Researcher: The target, a carrier domain-containing protein from Planctomycetaceae, offers a greasy helical surface bordered by acidic side chains. How does a minibinder cover the grease while accommodating the charge?

The target sequence is MQKTEFLELLDELFDLQPGTVQATDDIQKIPGWGSLSFVGLIALIDEEYGVEISPTQILGSGQVNELITQIQTALTARQAA

The starting binder is SISDRNGKELVRIIDGPIQIDFKELEKQIEEKAKEKKPNAKENAKLMKIHLKRMIETYEKLKKGEGEYLDLVREIGRNFSAFQQLRKN

Structure prediction before any mutation:
């Protein structure tokens, strides 16, 4: 997983200019955050990475970098199995 | 019930249906259909199909039918497809 590619996916999801979302941003304060973008994020993670990150884990991540860490951890665990 | 503002929405997904308003997406379909790009009307038609699927899936979610997270993911996938068509 490349961090910059995920940030670009978030820019697209939130309908923002490329390069707008930063790893230090609070996910729930990103412009465009709401019910549809939240369910879109759940689907995006499943489609792009094939890992199970629960809605609770997403909401508990705070900053984007914490969500990235959770996705990377899940990818490493899946690959080791 | 467990609550904070964004945690309320998640807790409601777990304990009941998420609150989704599709009115903005309906407006975006109408705006897309008015564009002068070659495939604008076709893309607006496809956006409408994805919106219909989102609404139908949302109704199942509200009724508690099927697997809750699978339905949430289906709504999200159709939203992503809708947005790709809108940006075309």
């Amino acid at each position: 997983m490349q961090k910059t590619e995920f940030l670009e996916l978030l820019d697209e999801l939130f309908d923002l200019q490329p390069g707008t979302v930063q790893a230090t941003d609070d996910i729930q304060k990103i412009p465009g955050w709401g019910s549809l973008s939240f369910v879109g994020l759940i689907a995006l993670i499943d489609e792009e990475y094939g890992v199970e990150i629960s809605p609770t884990q997403i909401l508990g991540s705070g900053q984007v970098n914490e969500l990235i860490t959770q996705i990377q951890t899940a990818l490493t665990a899946r690959q080791a199995a | 019930s467990i609550s904070d503002r964004n945690g309320k929405e998640l807790v409601r997904i777990i304990d009941g249906p998420i609150q989704i308003d599709f009115k903005e997406l309906e407006k975006q379909i109408e705006e897309k259909a008015k564009e002068k790009k070659p495939n604008a009307k076709e893309n607006a038609k496809l956006m409408k199909i994805h919106l219909k699927r989102m609404i139908e899936t949302y109704e199942k979610l509200k009724k508690g039918e099927g697997e809750y997270l699978d339905l949430v993911r289906e709504i999200g996938r159709n939203f992503s497809a809708f947005q790709q068509l809108r940006k075309n």

Modeller: Every structure and binding effect here is a computational prediction, not a measurement. In binder helix 1, L10 touches target T56, Q19 makes a backbone hydrogen bond to target S35, and I20 and L25 meet target L36. In helix 3, L69, V72 and F79 cover the target's P55, V39, I42 and L36, while R73, R77, R86 and K87 face its acidic residues. Each mutant is compared with the reference, the best binder so far.

Researcher: What does P17E do in helix 1?

Modeller: Computed binding holds level. Neither side chain keeps hold of the target, and although binder R73 gains a salt bridge to target E52, the reference stays.

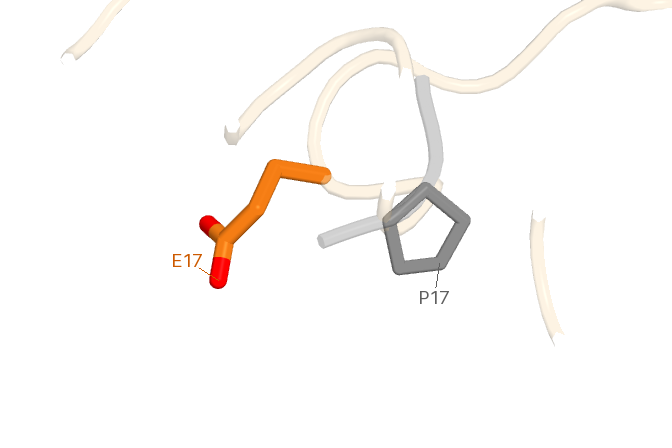
P17E, with the old binder overlaid on the new pose: old side chain gray, new orange, and target residues blue in close-ups, though none is near enough here. Only one of the repeated predictions is pictured each time, with dashes for its possible hydrogen bonds; only those that persist from model to model count as bonds in the text.

Researcher: What about E24K in helix 1 with Q83R in helix 3?

Modeller: Computed binding goes up, making this the reference. K24 forms a salt bridge to target D15, where glutamate had no lasting contact. Q83 only grazed target L13, whereas R83 lies against L13 and E12 and pairs with the latter's charge. Positive charge plausibly suits this acidic edge, but neither substitution is isolated.

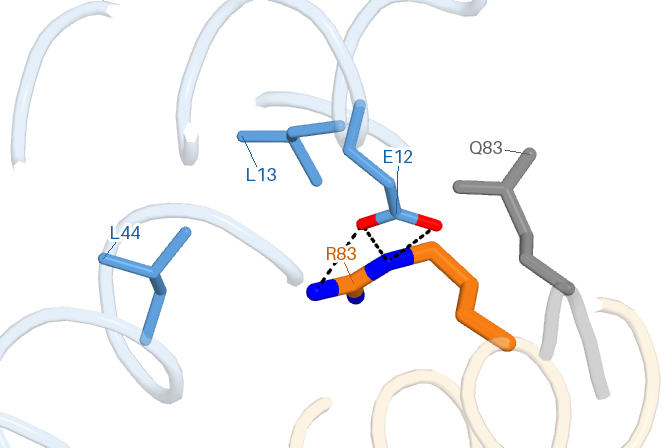
Q83R with target E12, L13 and L44.

Researcher: And L69N with R86Y, both in helix 3?

Modeller: They send computed binding down and are dropped. Binder L69 rested against target P55, while polar asparagine only brushes S54 and P55. Tyrosine gives up R86's salt bridge to target E12. Either loss could matter.

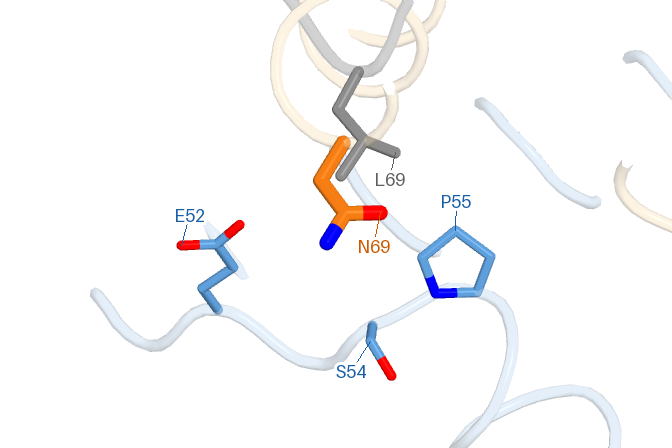
L69N with target E52, S54 and P55.

Researcher: How does P17S fare?

Modeller: Computed binding goes down, so proline stays. Neither residue engages the target, and the contacts do not explain the decline.

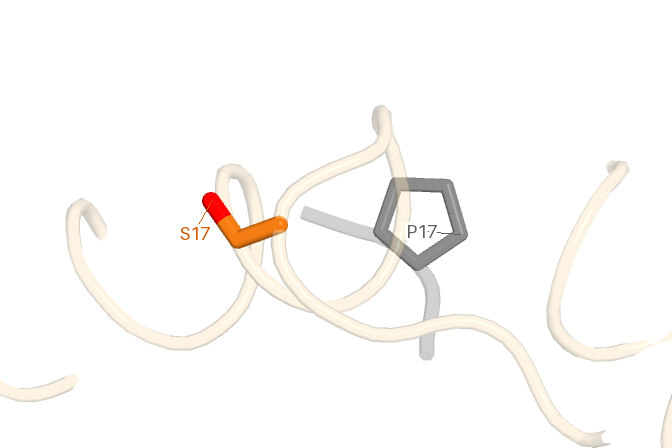
P17S, with the old binder overlaid on the new pose and no target residue in range.

Researcher: What about E74A in helix 3?

Modeller: There is no real change in computed binding. Neither glutamate nor alanine holds the target, so the lost charge seems unimportant. The reference keeps E74.

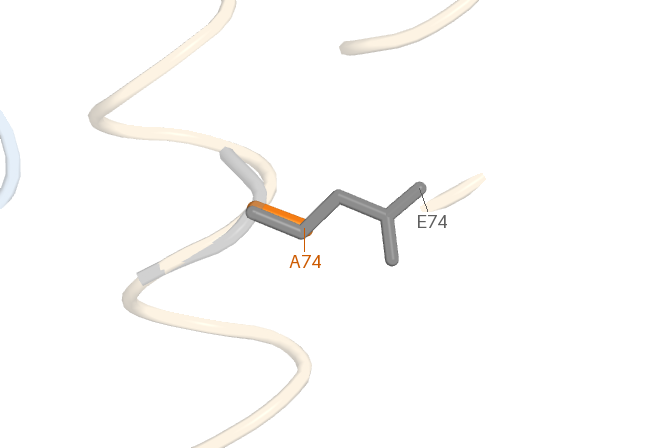
E74A, with no target residue nearby.

Researcher: Suppose P17S comes with Q84K in helix 3?

Modeller: Computed binding stays about even, and neither is kept. Both positions lack lasting target contacts before and after, leaving it unclear why the pair does better than P17S alone.

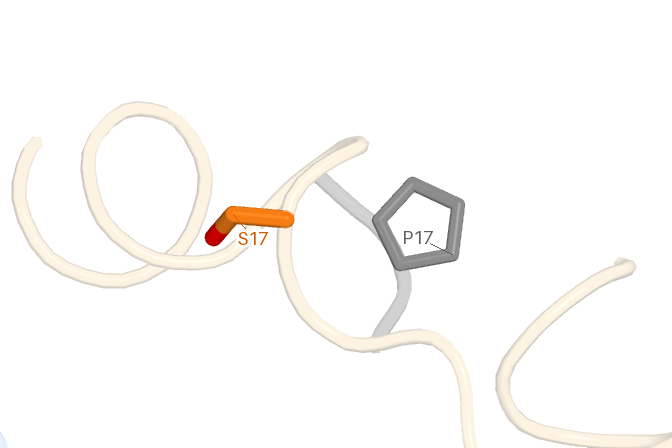
P17S in the double mutant, with the old binder overlaid and no target residue in range.

Researcher: And P17S with G76A and L85G in helix 3?

Modeller: Up goes computed binding, and all three enter the reference. Glycine 76 skimmed target V39 and A43; alanine also skims G40. Positions 17 and 85 remain out of contact. The pose shifts, bringing binder V11 against target W33, G34 and L59, while K24 loses its salt bridge and F79 leaves target L13 and G40. Alanine favors helices and the new seating may help, but no single substitution can take the credit.

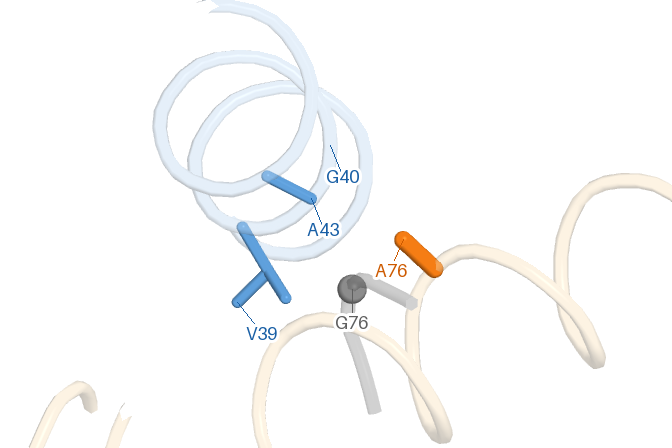
G76A with target V39, G40 and A43.

Researcher: What comes of Q19M in helix 1?

Modeller: Computed binding is essentially unchanged, so Q19 remains. Both residues hydrogen-bond to target S35 through the backbone, which probably explains why the side chain can vary.

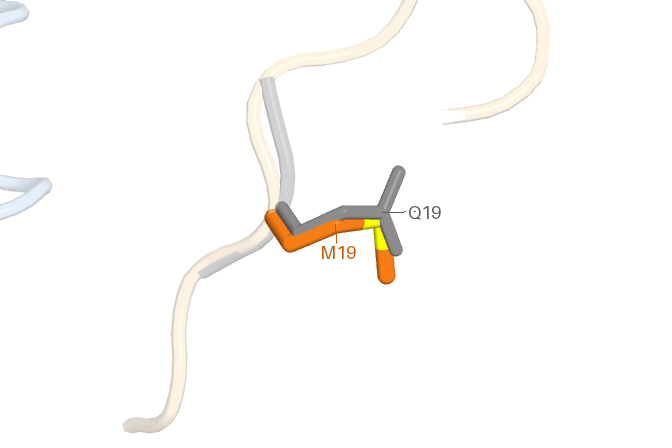
Q19M, with no target residue close enough to draw.

Researcher: How about L69I with I75F in helix 3?

Modeller: Computed binding goes down sharply, and both are discarded. L69 now lies against target D46 and E52, and isoleucine keeps only D46. Phenylalanine extends position 75's reach from target V39 to L36, but the pose shifts and binder V11 loses target W33, G34 and F38. Altered branching or extra bulk may unseat the binder.

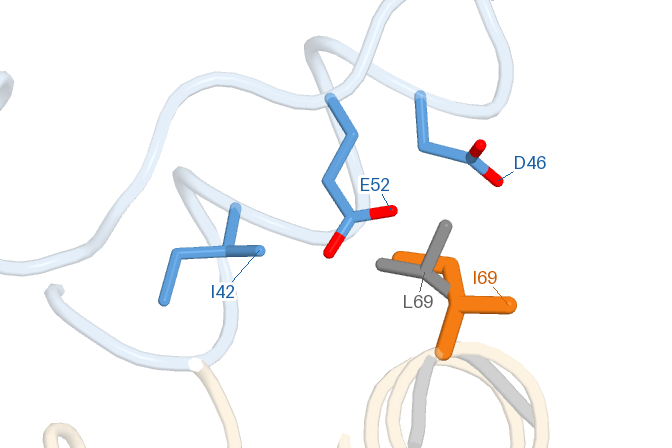
L69I with target I42, D46 and E52.

Researcher: What does E9D do in helix 1?

Modeller: It leaves computed binding about where it was. E9 touches target G34 and hydrogen-bonds to S35. The shorter aspartate lets go of G34 but bonds to S35, including its backbone, while binder Q19 loses its bond there. The trade looks even, and E9 stays.

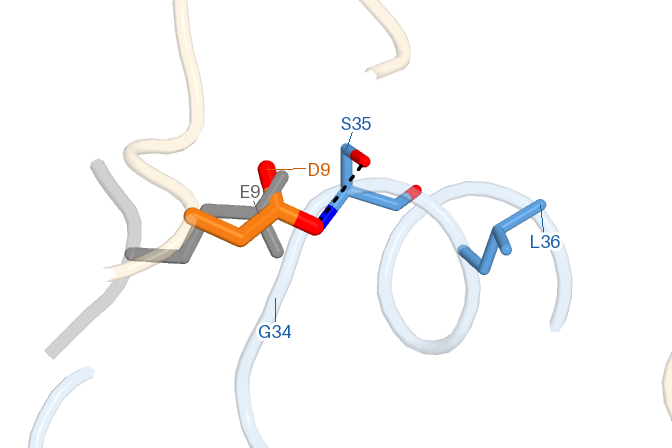
E9D with target G34, S35 and L36.

Researcher: And E9H?

Modeller: Computed binding shows no clear movement, and the reference stands. Histidine replaces glutamate's contacts with a backbone hydrogen bond to target W33, suggesting that an acid is not essential here.

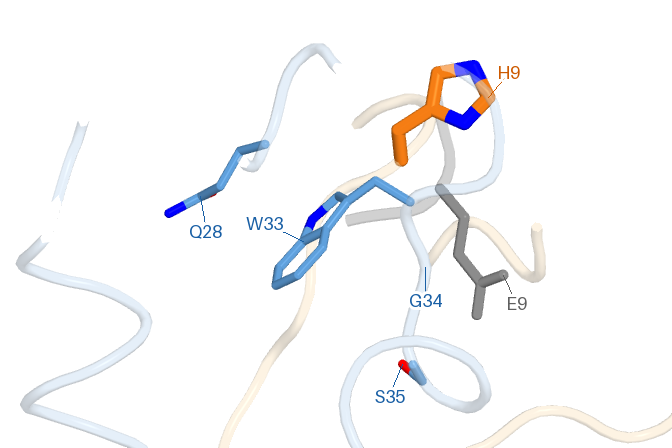
E9H with target Q28, W33, G34 and S35.

Researcher: What about E9S with V11F, also in helix 1?

Modeller: This mutant takes computed binding a long way down and is set aside. Serine loses E9's hold on target G34 and S35. Valine nestled among target W33, G34, F38 and L59, whereas phenylalanine sits against S35 and V39 instead. The ring may be too large for valine's niche, though the serine could contribute.

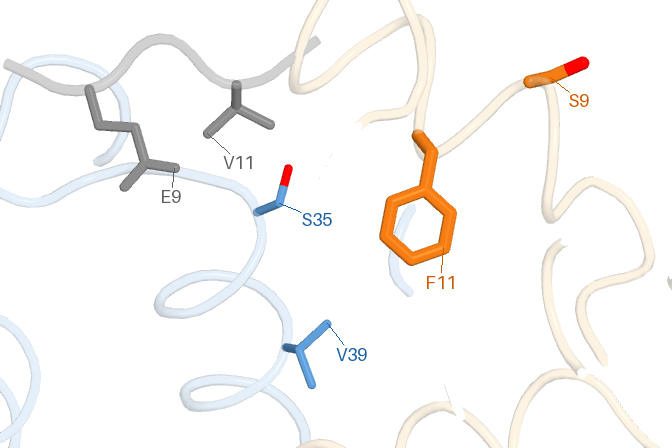
V11F and E9S, with the old binder overlaid on the new pose, beside target S35 and V39.

Researcher: Next, R12L in helix 1 with R86L?

Modeller: Computed binding hardly moves, and both arginines stay. Position 12 holds nothing on the target either way, and R86 only grazes target D15 in this reference, so leucine has little to forfeit.

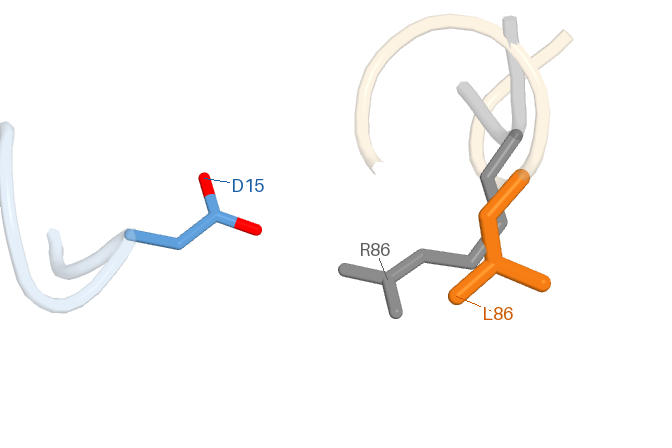
R86L with target D15.

Researcher: What happens with V11I?

Modeller: Computed binding goes down, so valine is retained. Isoleucine keeps valine's neighbors and adds target S35, but binder I13 loses target L59 and Q19 loses its bond to S35. As with phenylalanine, extra bulk seems to disturb the surrounding fit.

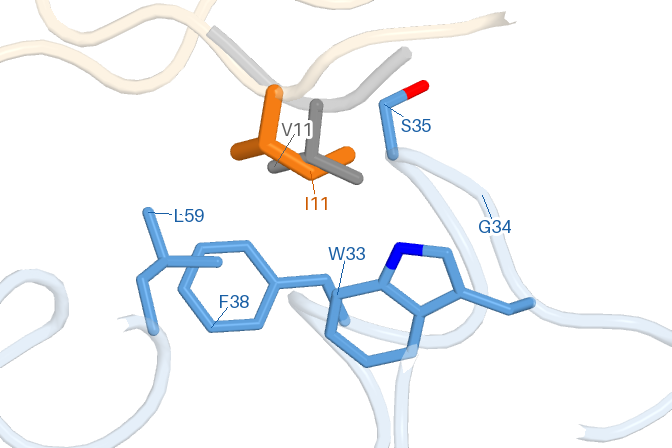
V11I with target W33, G34, S35, F38 and L59.

Researcher: And R5K in helix 1 with F79Y and R83Q?

Modeller: The result is much the same computed binding, and none is adopted. Position 5 stays out of contact, and tyrosine covers target L36 as phenylalanine did. Glutamine abandons R83's salt bridge to target D15 and its hydrogen bond to the L13 backbone. Those bonds may be dispensable here, unless the other substitutions compensate.

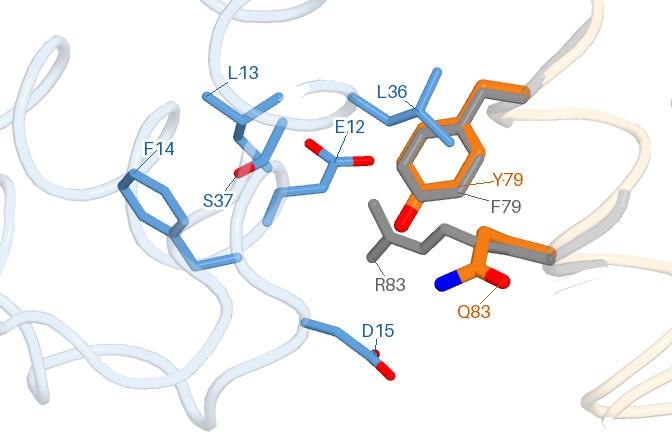
R83Q and F79Y with target E12, L13, F14, D15, L36 and S37.

Researcher: What about S80V in helix 3?

Modeller: Computed binding goes up, and V80 joins the reference. Neither serine nor valine makes a lasting target contact, but binder I20 gains target S35 and binder M54 gains target L36. The benefit may be indirect.

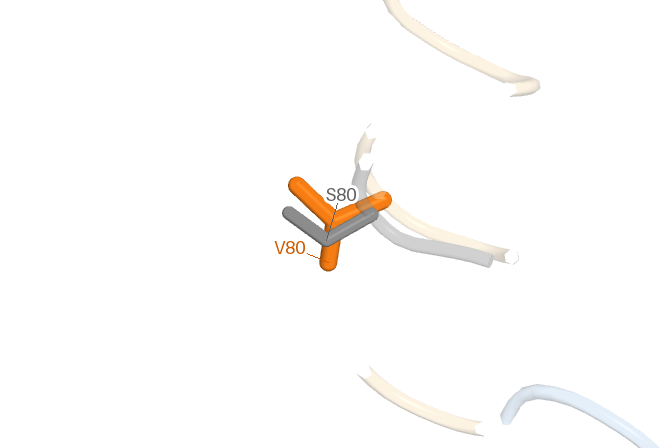
S80V, with no target residue in range.

Researcher: And I20K in helix 1?

Modeller: With lysine, computed binding goes up, so it is carried forward. It surrenders isoleucine's contacts with target S35 and L36 and makes none itself. Meanwhile binder S17 and the I18 backbone gain hydrogen bonds to S35, I14 replaces I18 against target F38, and M54 leaves L36. A side chain comfortable in water may let this stretch settle differently.

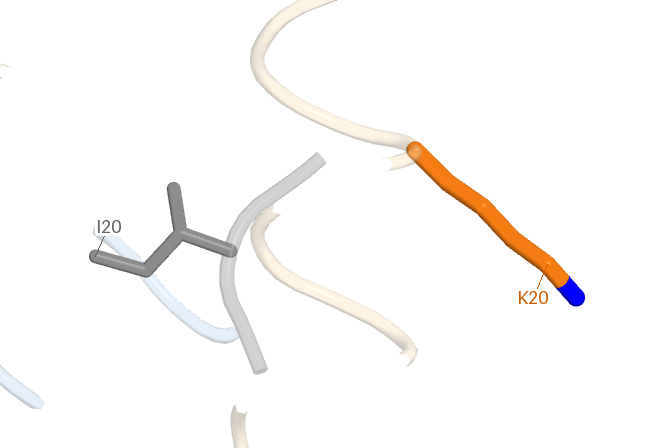
I20K, with the old binder overlaid on the new pose and no target residue nearby.

Researcher: Which design comes out best overall?

Modeller: That last mutant, carrying P17S, I20K, E24K, G76A, S80V, Q83R and L85G. Its computed binding is far above the start, and its interface is confidently predicted.

Its sequence is SISDRNGKELVRIIDGSIQKDFKKLEKQIEEKAKEKKPNAKENAKLMKIHLKRMIETYEKLKKGEGEYLDLVREIARNFVAFRQGRKN

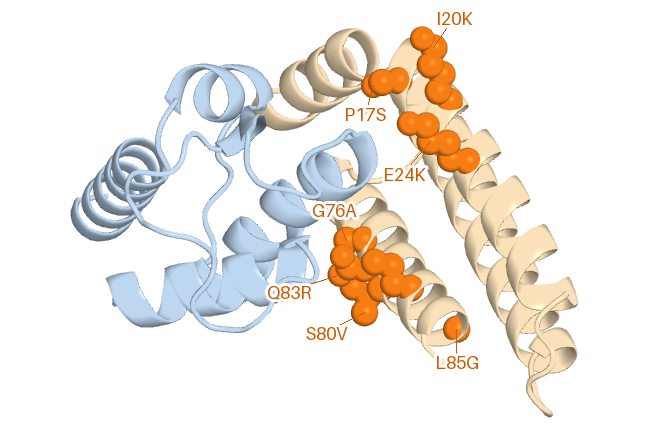
The final complex, target pale blue and binder pale orange, with side chains that differ from the start as orange spheres.

Researcher: So what does this target want from a binder?

Modeller: The predictions favor a closely fitted hydrophobic center. Binder L10, I13 and I14 cover target F38, I42, P55 and L59; V72 and I75 meet target V39; and I18, L25 and F79 surround target L36, with tyrosine apparently tolerated at 79.

Around that center they favor hydrogen bonds: binder S17 and the I18 backbone to target S35, S3 and N6 to target E52, and E9 to target T56. Positive side chains suit the acidic border, with binder R73 at target D46 and R83, R86 and K87 near target D15, although not every charge appears essential. Alanine at 76, valine at 80 and lysine at 20 belong to the favored combination despite little direct contact.

The predictions argue against enlarging V11, at least in the pose where it faced the target; it has no lasting contact in the final model. They also favor keeping L69 and I75, though those changed only in paired substitutions. Above all, avoid added bulk that gains a contact at the expense of its neighbors' fit.